# Reading a minibinder's interface with an HxlR regulator

A proline, the second of an adjacent pair, sits in a loop between two strands of our target, a bacterial transcriptional regulator of the HxlR family. Nearby, the target's helices carry several arginines and glutamines. A 91-residue minibinder faces this surface with its first two helices and the loop joining them.

Target: MRDPDIRCGVEVTLAVMGGKWKGLVLWHLRLKTLRFAQLQRRLRTVTQKMLTQQLRELEANGLIHRQIYAEVPPRVEYSLTDEGRRVVPILELMCQWGQDYLQKTEGVTLSCTNEQ

Starting binder: GEEEKEKLEKILDVLKDQEQIFDQPGITKEELIEFMEGFAEYLKEEMPEEKEANKKREEILEEVKKLADELSIEEIQAIAKSLVKEVKKSQ

Co-folded model of the target and the binder:
Amino acid sequence: MRDPDIRCGVEVTLAVMGGKWKGLVLWHLRLKTLRFAQLQRRLRTVTQKMLTQQLRELEANGLIHRQIYAEVPPRVEYSLTDEGRRVVPILELMCQWGQDYLQKTEGVTLSCTNEQ
Amino acid sequence: GEEEKEKLEKILDVLKDQEQIFDQPGITKEELIEFMEGFAEYLKEEMPEEKEANKKREEILEEVKKLADELSIEEIQAIAKSLVKEVKKSQ
């Protein structure tokens, strides 16, 4: 859905991937395909209903792919699309800025690790 | 023990996948029934001593297949979700 009052690309970016959870979902999918429970555990405090909604919105926006395998038991996996992967450099810059900010203001060192 | 706890956690993760699959927008009746069959098969393999429950799930699935043309997709989805809920309660 396009807001007719949009005036800059940042507004578009926030509309597509903004909020507490969408960026973090994309971040965790950057290294590997994950199942629902794996994503939920990595996000820690997200409820199942909230994560379901976030994933459907990201899928509708073309940033993630949901793949279902008709095996026993049926399995669902989530991965980045090509467009979703183009967001990763933006998230890396956000991570670097956040790390620097926290170091300067509280003396805390974080890293945006590649741990799965 | 620890092996039983890990088995339970794995089953619960599988149930979360089924909830995502059964409630997906645009699923066809044929796809949903196929996924329900896979789920029921898994439960038979994982909990073979729950013979009455497994038999009941197979009976429900056979009835859904017989009535598929008469049931709406939403009604079949509700039945599928109730099967997941029933397994959750037994845990």

All structures and binding effects here are computed, and would take experiments to confirm. Each design edits the parent sequence, the best binder so far, and replaces it only if predicted to bind better.

## The two helices and the target's proline loop

Does the D17E and F35Y variant weaken or strengthen the binder's association with the target?

Prediction: it strengthens it, and both edits carry forward. In helix 1, E17 keeps the salt bridge to target R35 and the contact with V76, while the longer side chain also reaches R75 and hydrogen-bonds to the V76 backbone. In helix 2, Y35 rests against target I68, A70 and P74, as phenylalanine did. Elsewhere, binder K16 meets Q48, D23 gains a salt bridge to R56, and P25 leaves R56. Neither edit can take sole credit.

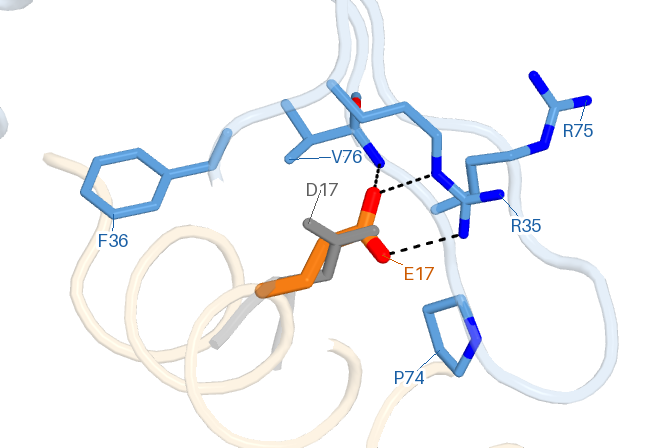
D17E beside target R35, R75 and V76, with the old side chain gray, the new one orange and the target's residues blue. The close-ups each come from a single predicted structure, whose polar contacts are dashed; the text goes by what most predictions agree on, which may be fewer bonds.

Consider V14E. Does it raise, lower or preserve binding?

Prediction: it lowers it sharply. V14, in helix 1, lies against target P73, and the variant has no reliable docked position. A charged group is probably a poor partner for that nonpolar ring.

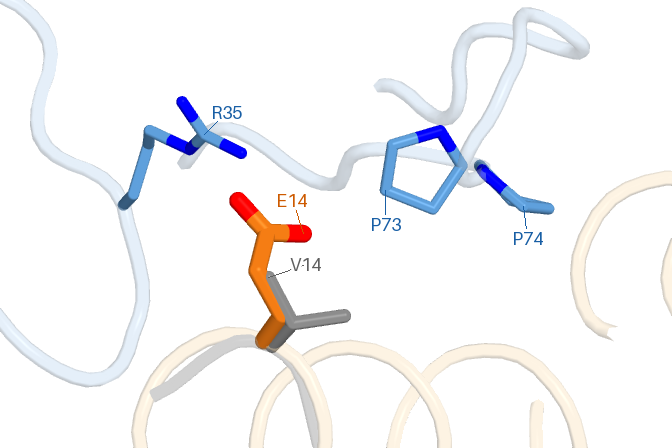
V14E overlaid on the parent's pose, near target P73 and P74.

Can you tell me whether Y42W improves or worsens binding?

Prediction: it improves it, and W42 joins the parent sequence. The helix 2 tyrosine touches target P73, whereas tryptophan covers V72 as well, plausibly burying more nonpolar surface. Binder P25 also returns to R56.

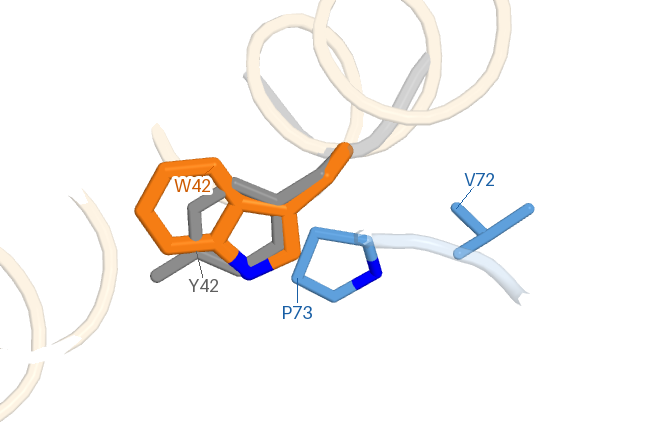
Y42W beside target V72 and P73.

I'm deciding whether to order D13P. Does it bind better or worse than the parent sequence?

Prediction: much worse, with no convincing complex. D13 touches target A37 and forms a salt bridge with R41. Proline removes the charge and may also distort helix 1.

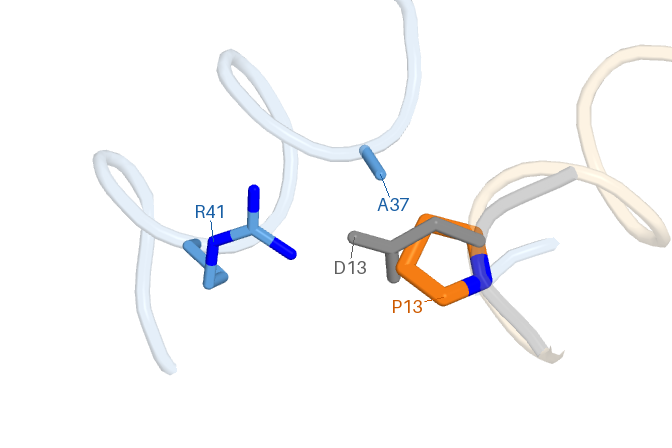
D13P overlaid on the parent's pose, near target A37 and R41.

Does E34D raise, lower or preserve binding?

Prediction: it lowers it greatly. E34 reaches from helix 2 to target A70, while the shorter aspartate makes no lasting contact. That small loss hardly explains such a drop, though aspartate's weaker preference for helices may contribute.

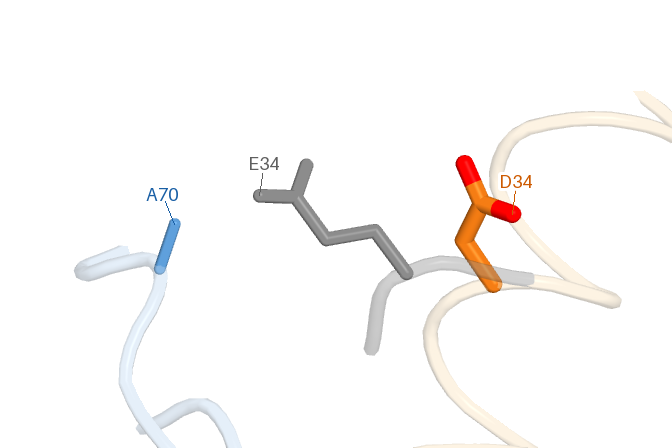
E34D near target A70.

What would you expect Q18E to do to binding strength, if anything?

Prediction: probably weaken it severely, as the binder finds no dependable pose. Q18, in helix 1, touches target P74 and hydrogen-bonds to its backbone. Proline's backbone can only accept such a bond, and charged glutamate has no hydrogen to donate, which likely matters here.

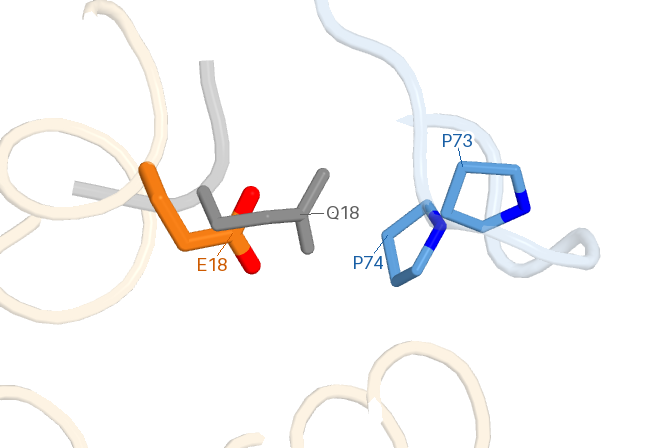
Q18E overlaid on the parent's pose, near target P73 and P74.

Does Y35M weaken or strengthen the association?

Prediction: it weakens it. Methionine keeps target A70 and P74 but loses I68. A broad aromatic ring seems to span this patch better than a flexible chain.

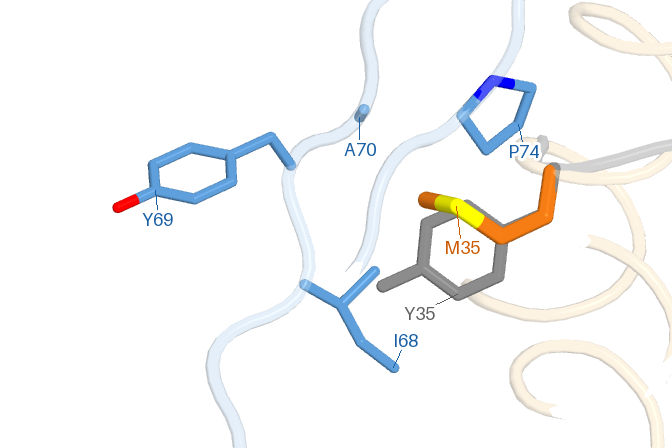
Y35M beside target I68, A70 and P74.

## The connecting loop and helix 1

Consider P25Y. Does binding rise, fall or hold?

Prediction: it falls steeply, and the binder's placement becomes uncertain. P25 sits in the connecting loop against target R56. Tyrosine may be too bulky there, or the loop may need proline's rigidity.

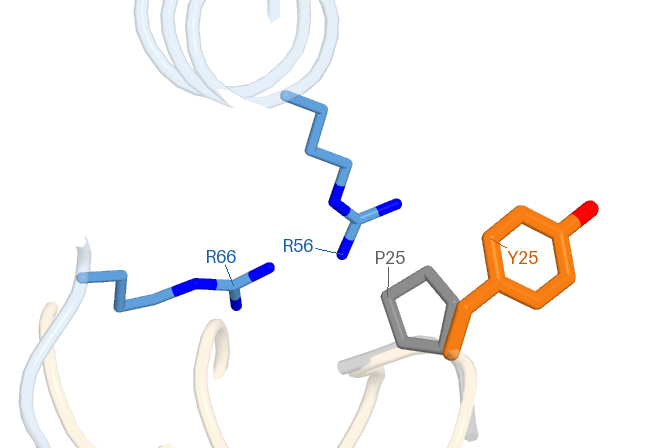
P25Y overlaid on the parent's pose, near target R56 and R66.

Does E17I improve or worsen binding?

Prediction: it worsens it dramatically, leaving no trustworthy pose. Isoleucine can make neither glutamate's salt bridge to target R35 nor its hydrogen bond to the V76 backbone. This pocket apparently wants an acid, as both earlier occupants were.

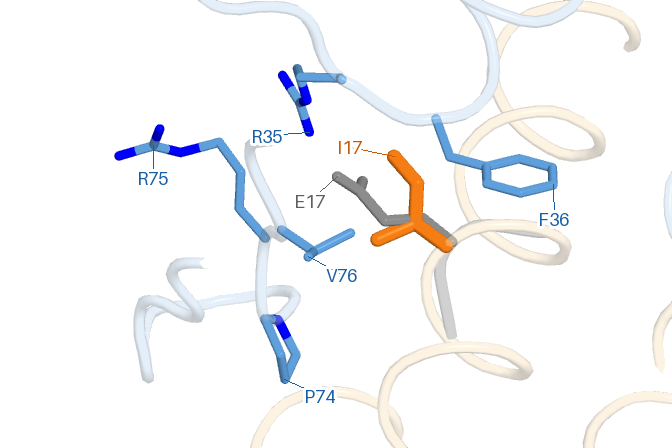
E17I overlaid on the parent's pose, near target R35, R75 and V76.

If I order Q18R, should it bind better or worse than the parent sequence?

Prediction: far worse, with no settled binding position. Arginine can donate hydrogen bonds, but it may be too long to reproduce glutamine's bond to target P74, and it brings positive charge near R75. Neither charge seems welcome here.

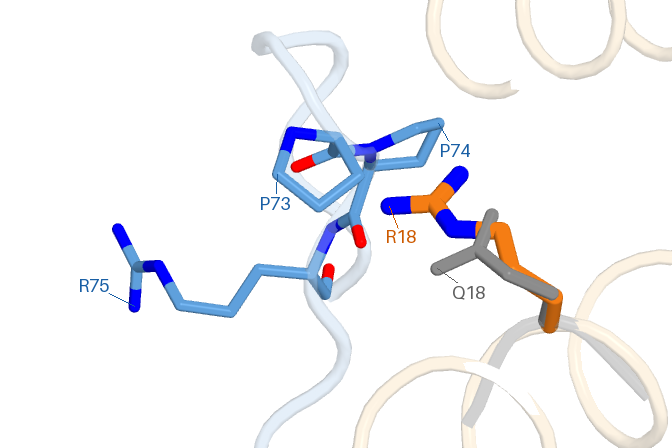
Q18R overlaid on the parent's pose, near target P73, P74 and R75.

Does Q24G raise, lower or preserve binding?

Prediction: it raises it, and G24 carries forward. In the starting binder, this loop glutamine hydrogen-bonds to target R66, but in the parent sequence it merely grazes R56, R66 and I68. Glycine just brushes the arginines, so contacts do not explain the gain. Perhaps it lets the loop turn more comfortably.

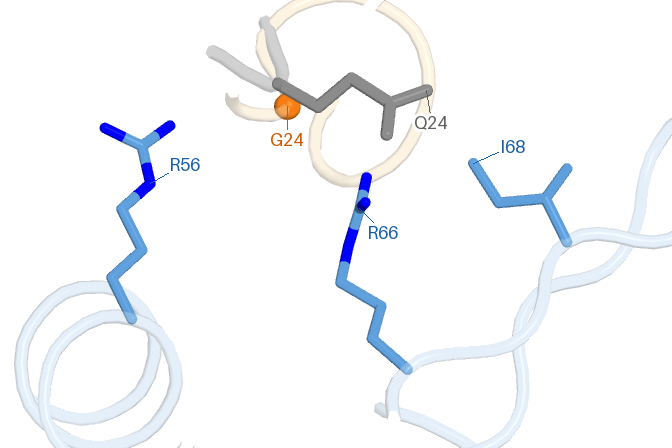
Q24G near target R56, R66 and I68.

What would you expect from Q18V?

Prediction: probably weaker binding. Valine rests against target P74 but gives up the hydrogen bond to its backbone. Small and uncharged, it seems less disruptive than glutamate or arginine, yet no substitute for the amide.

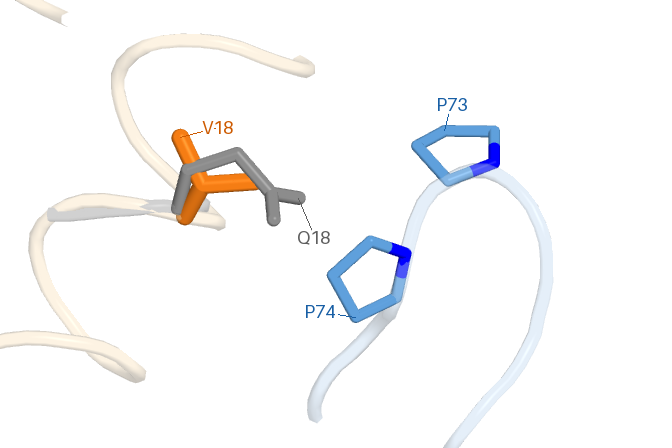
Q18V beside target P73 and P74.

## Helix 2 and its partners in helix 1

Does A40I weaken or strengthen the association?

Prediction: it does neither appreciably, so A40 stays. Neither alanine nor isoleucine makes steady contact with the target from this helix 2 position, so the added bulk presumably has little to act on.

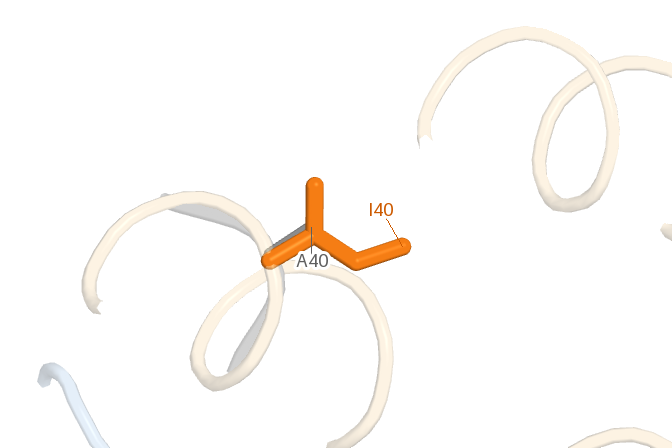
A40I, with no target residue close enough to draw.

Consider D23E with Y35I. Do they raise, lower or preserve binding?

Prediction: they lower it heavily, and no clear pose emerges. D23, at the end of helix 1, holds target R56 through a salt bridge and a backbone hydrogen bond, while Y35 covers I68, A70 and P74. A longer acid could misalign the bridge, and isoleucine lacks the ring. Either edit, or both, could be responsible.

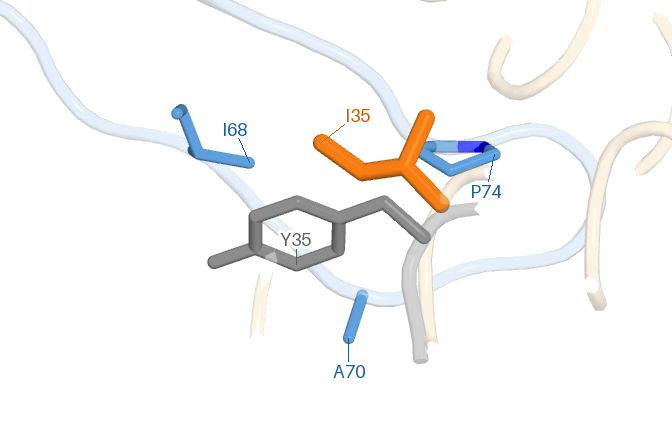
Y35I overlaid on the parent's pose, near target I68, A70 and P74.

Can you tell me whether E19S with E41Y improves or worsens binding?

Prediction: the pair worsens it greatly. E19 in helix 1 hydrogen-bonds to target Q48, and E41 in helix 2 leans on V72. Neither replacement keeps a steady contact. Serine is probably too short to reach, but the two effects cannot be separated.

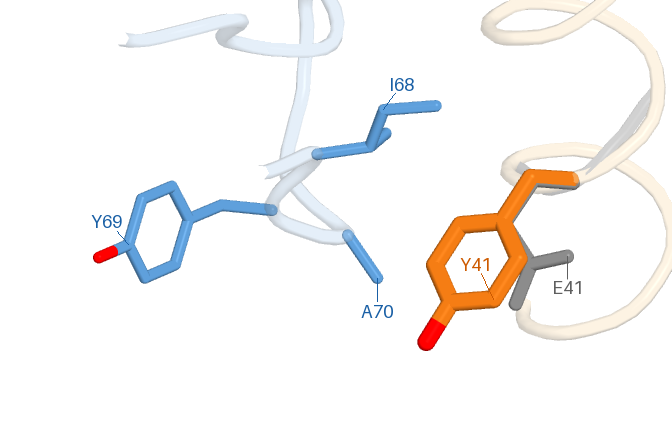
E41Y, with the old binder overlaid on the new pose, near target I68, Y69 and A70.

Would a variant with E34Q and F39H bind better or worse than the parent sequence?

Prediction: about the same, so neither edit is kept. Q34 retains the contact with target A70, suggesting that length matters more than charge there. F39, also in helix 2, skims P73 and P74, and histidine skims only P74. The edits could be offsetting each other.

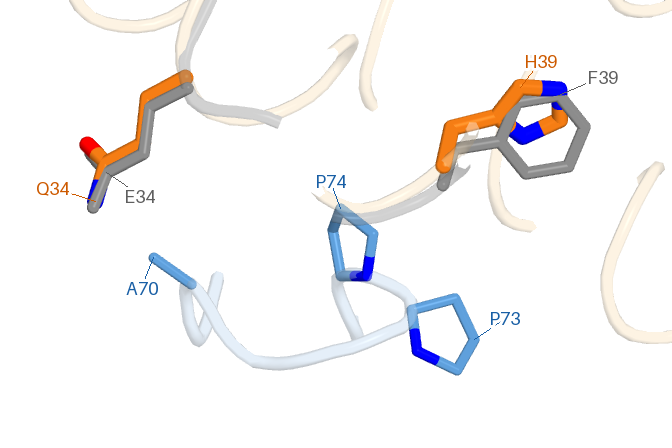
E34Q and F39H near target A70, P73 and P74.

Does F39V raise, lower or preserve binding?

Prediction: it lowers it substantially. Valine skims target P73 and P74 just as phenylalanine does, but other contacts shift. Binder I21 loses I68, and E41 and W42 lose V72, although Q18 settles against P74. The ring at 39 may brace the helices, a job histidine could also do.

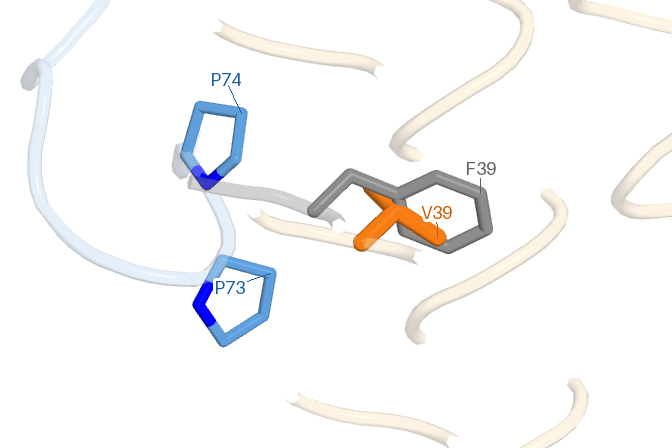
F39V near target P73 and P74.

## The whole interface

The best design carries D17E, Q24G, F35Y and Y42W. It is predicted to bind far better than the starting binder, with a well-defined interface.

Final binder: GEEEKEKLEKILDVLKEQEQIFDGPGITKEELIEYMEGFAEWLKEEMPEEKEANKKREEILEEVKKLADELSIEEIQAIAKSLVKEVKKSQ

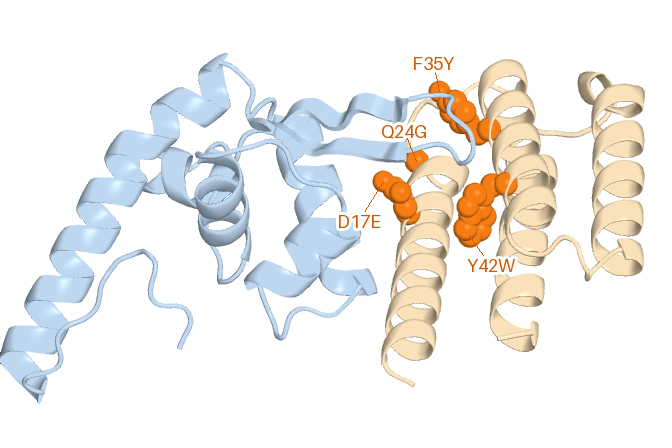
The final complex, with the target pale blue, the binder pale orange and side chains that differ from the start as orange spheres.

The predictions favor nonpolar cover for the target's proline loop and neighboring strands: valine at binder position 14 against P73, an aromatic ring at 35 across I68, A70 and P74, and tryptophan at 42 over V72 and P73. Binder I21 and Q20, never edited, also contact the target, around P74 and at F36 and T52 respectively.

They also favor well-placed polar partners: acids at binder positions 13, 17 and 23 facing target R41, R35 and R56, and glutamine at 18 for the P74 backbone. Less directly, they support glycine at 24, proline at 25, a long side chain at 34 and a ring at 39. E19 and E41 are best retained, though they are only tested together.

The changes they disfavor are charge at 14 or 18, a hydrophobic replacement at 17 or 18, proline at 13, tyrosine at 25, a shortened side chain at 34, and losing the ring at 35 or 39.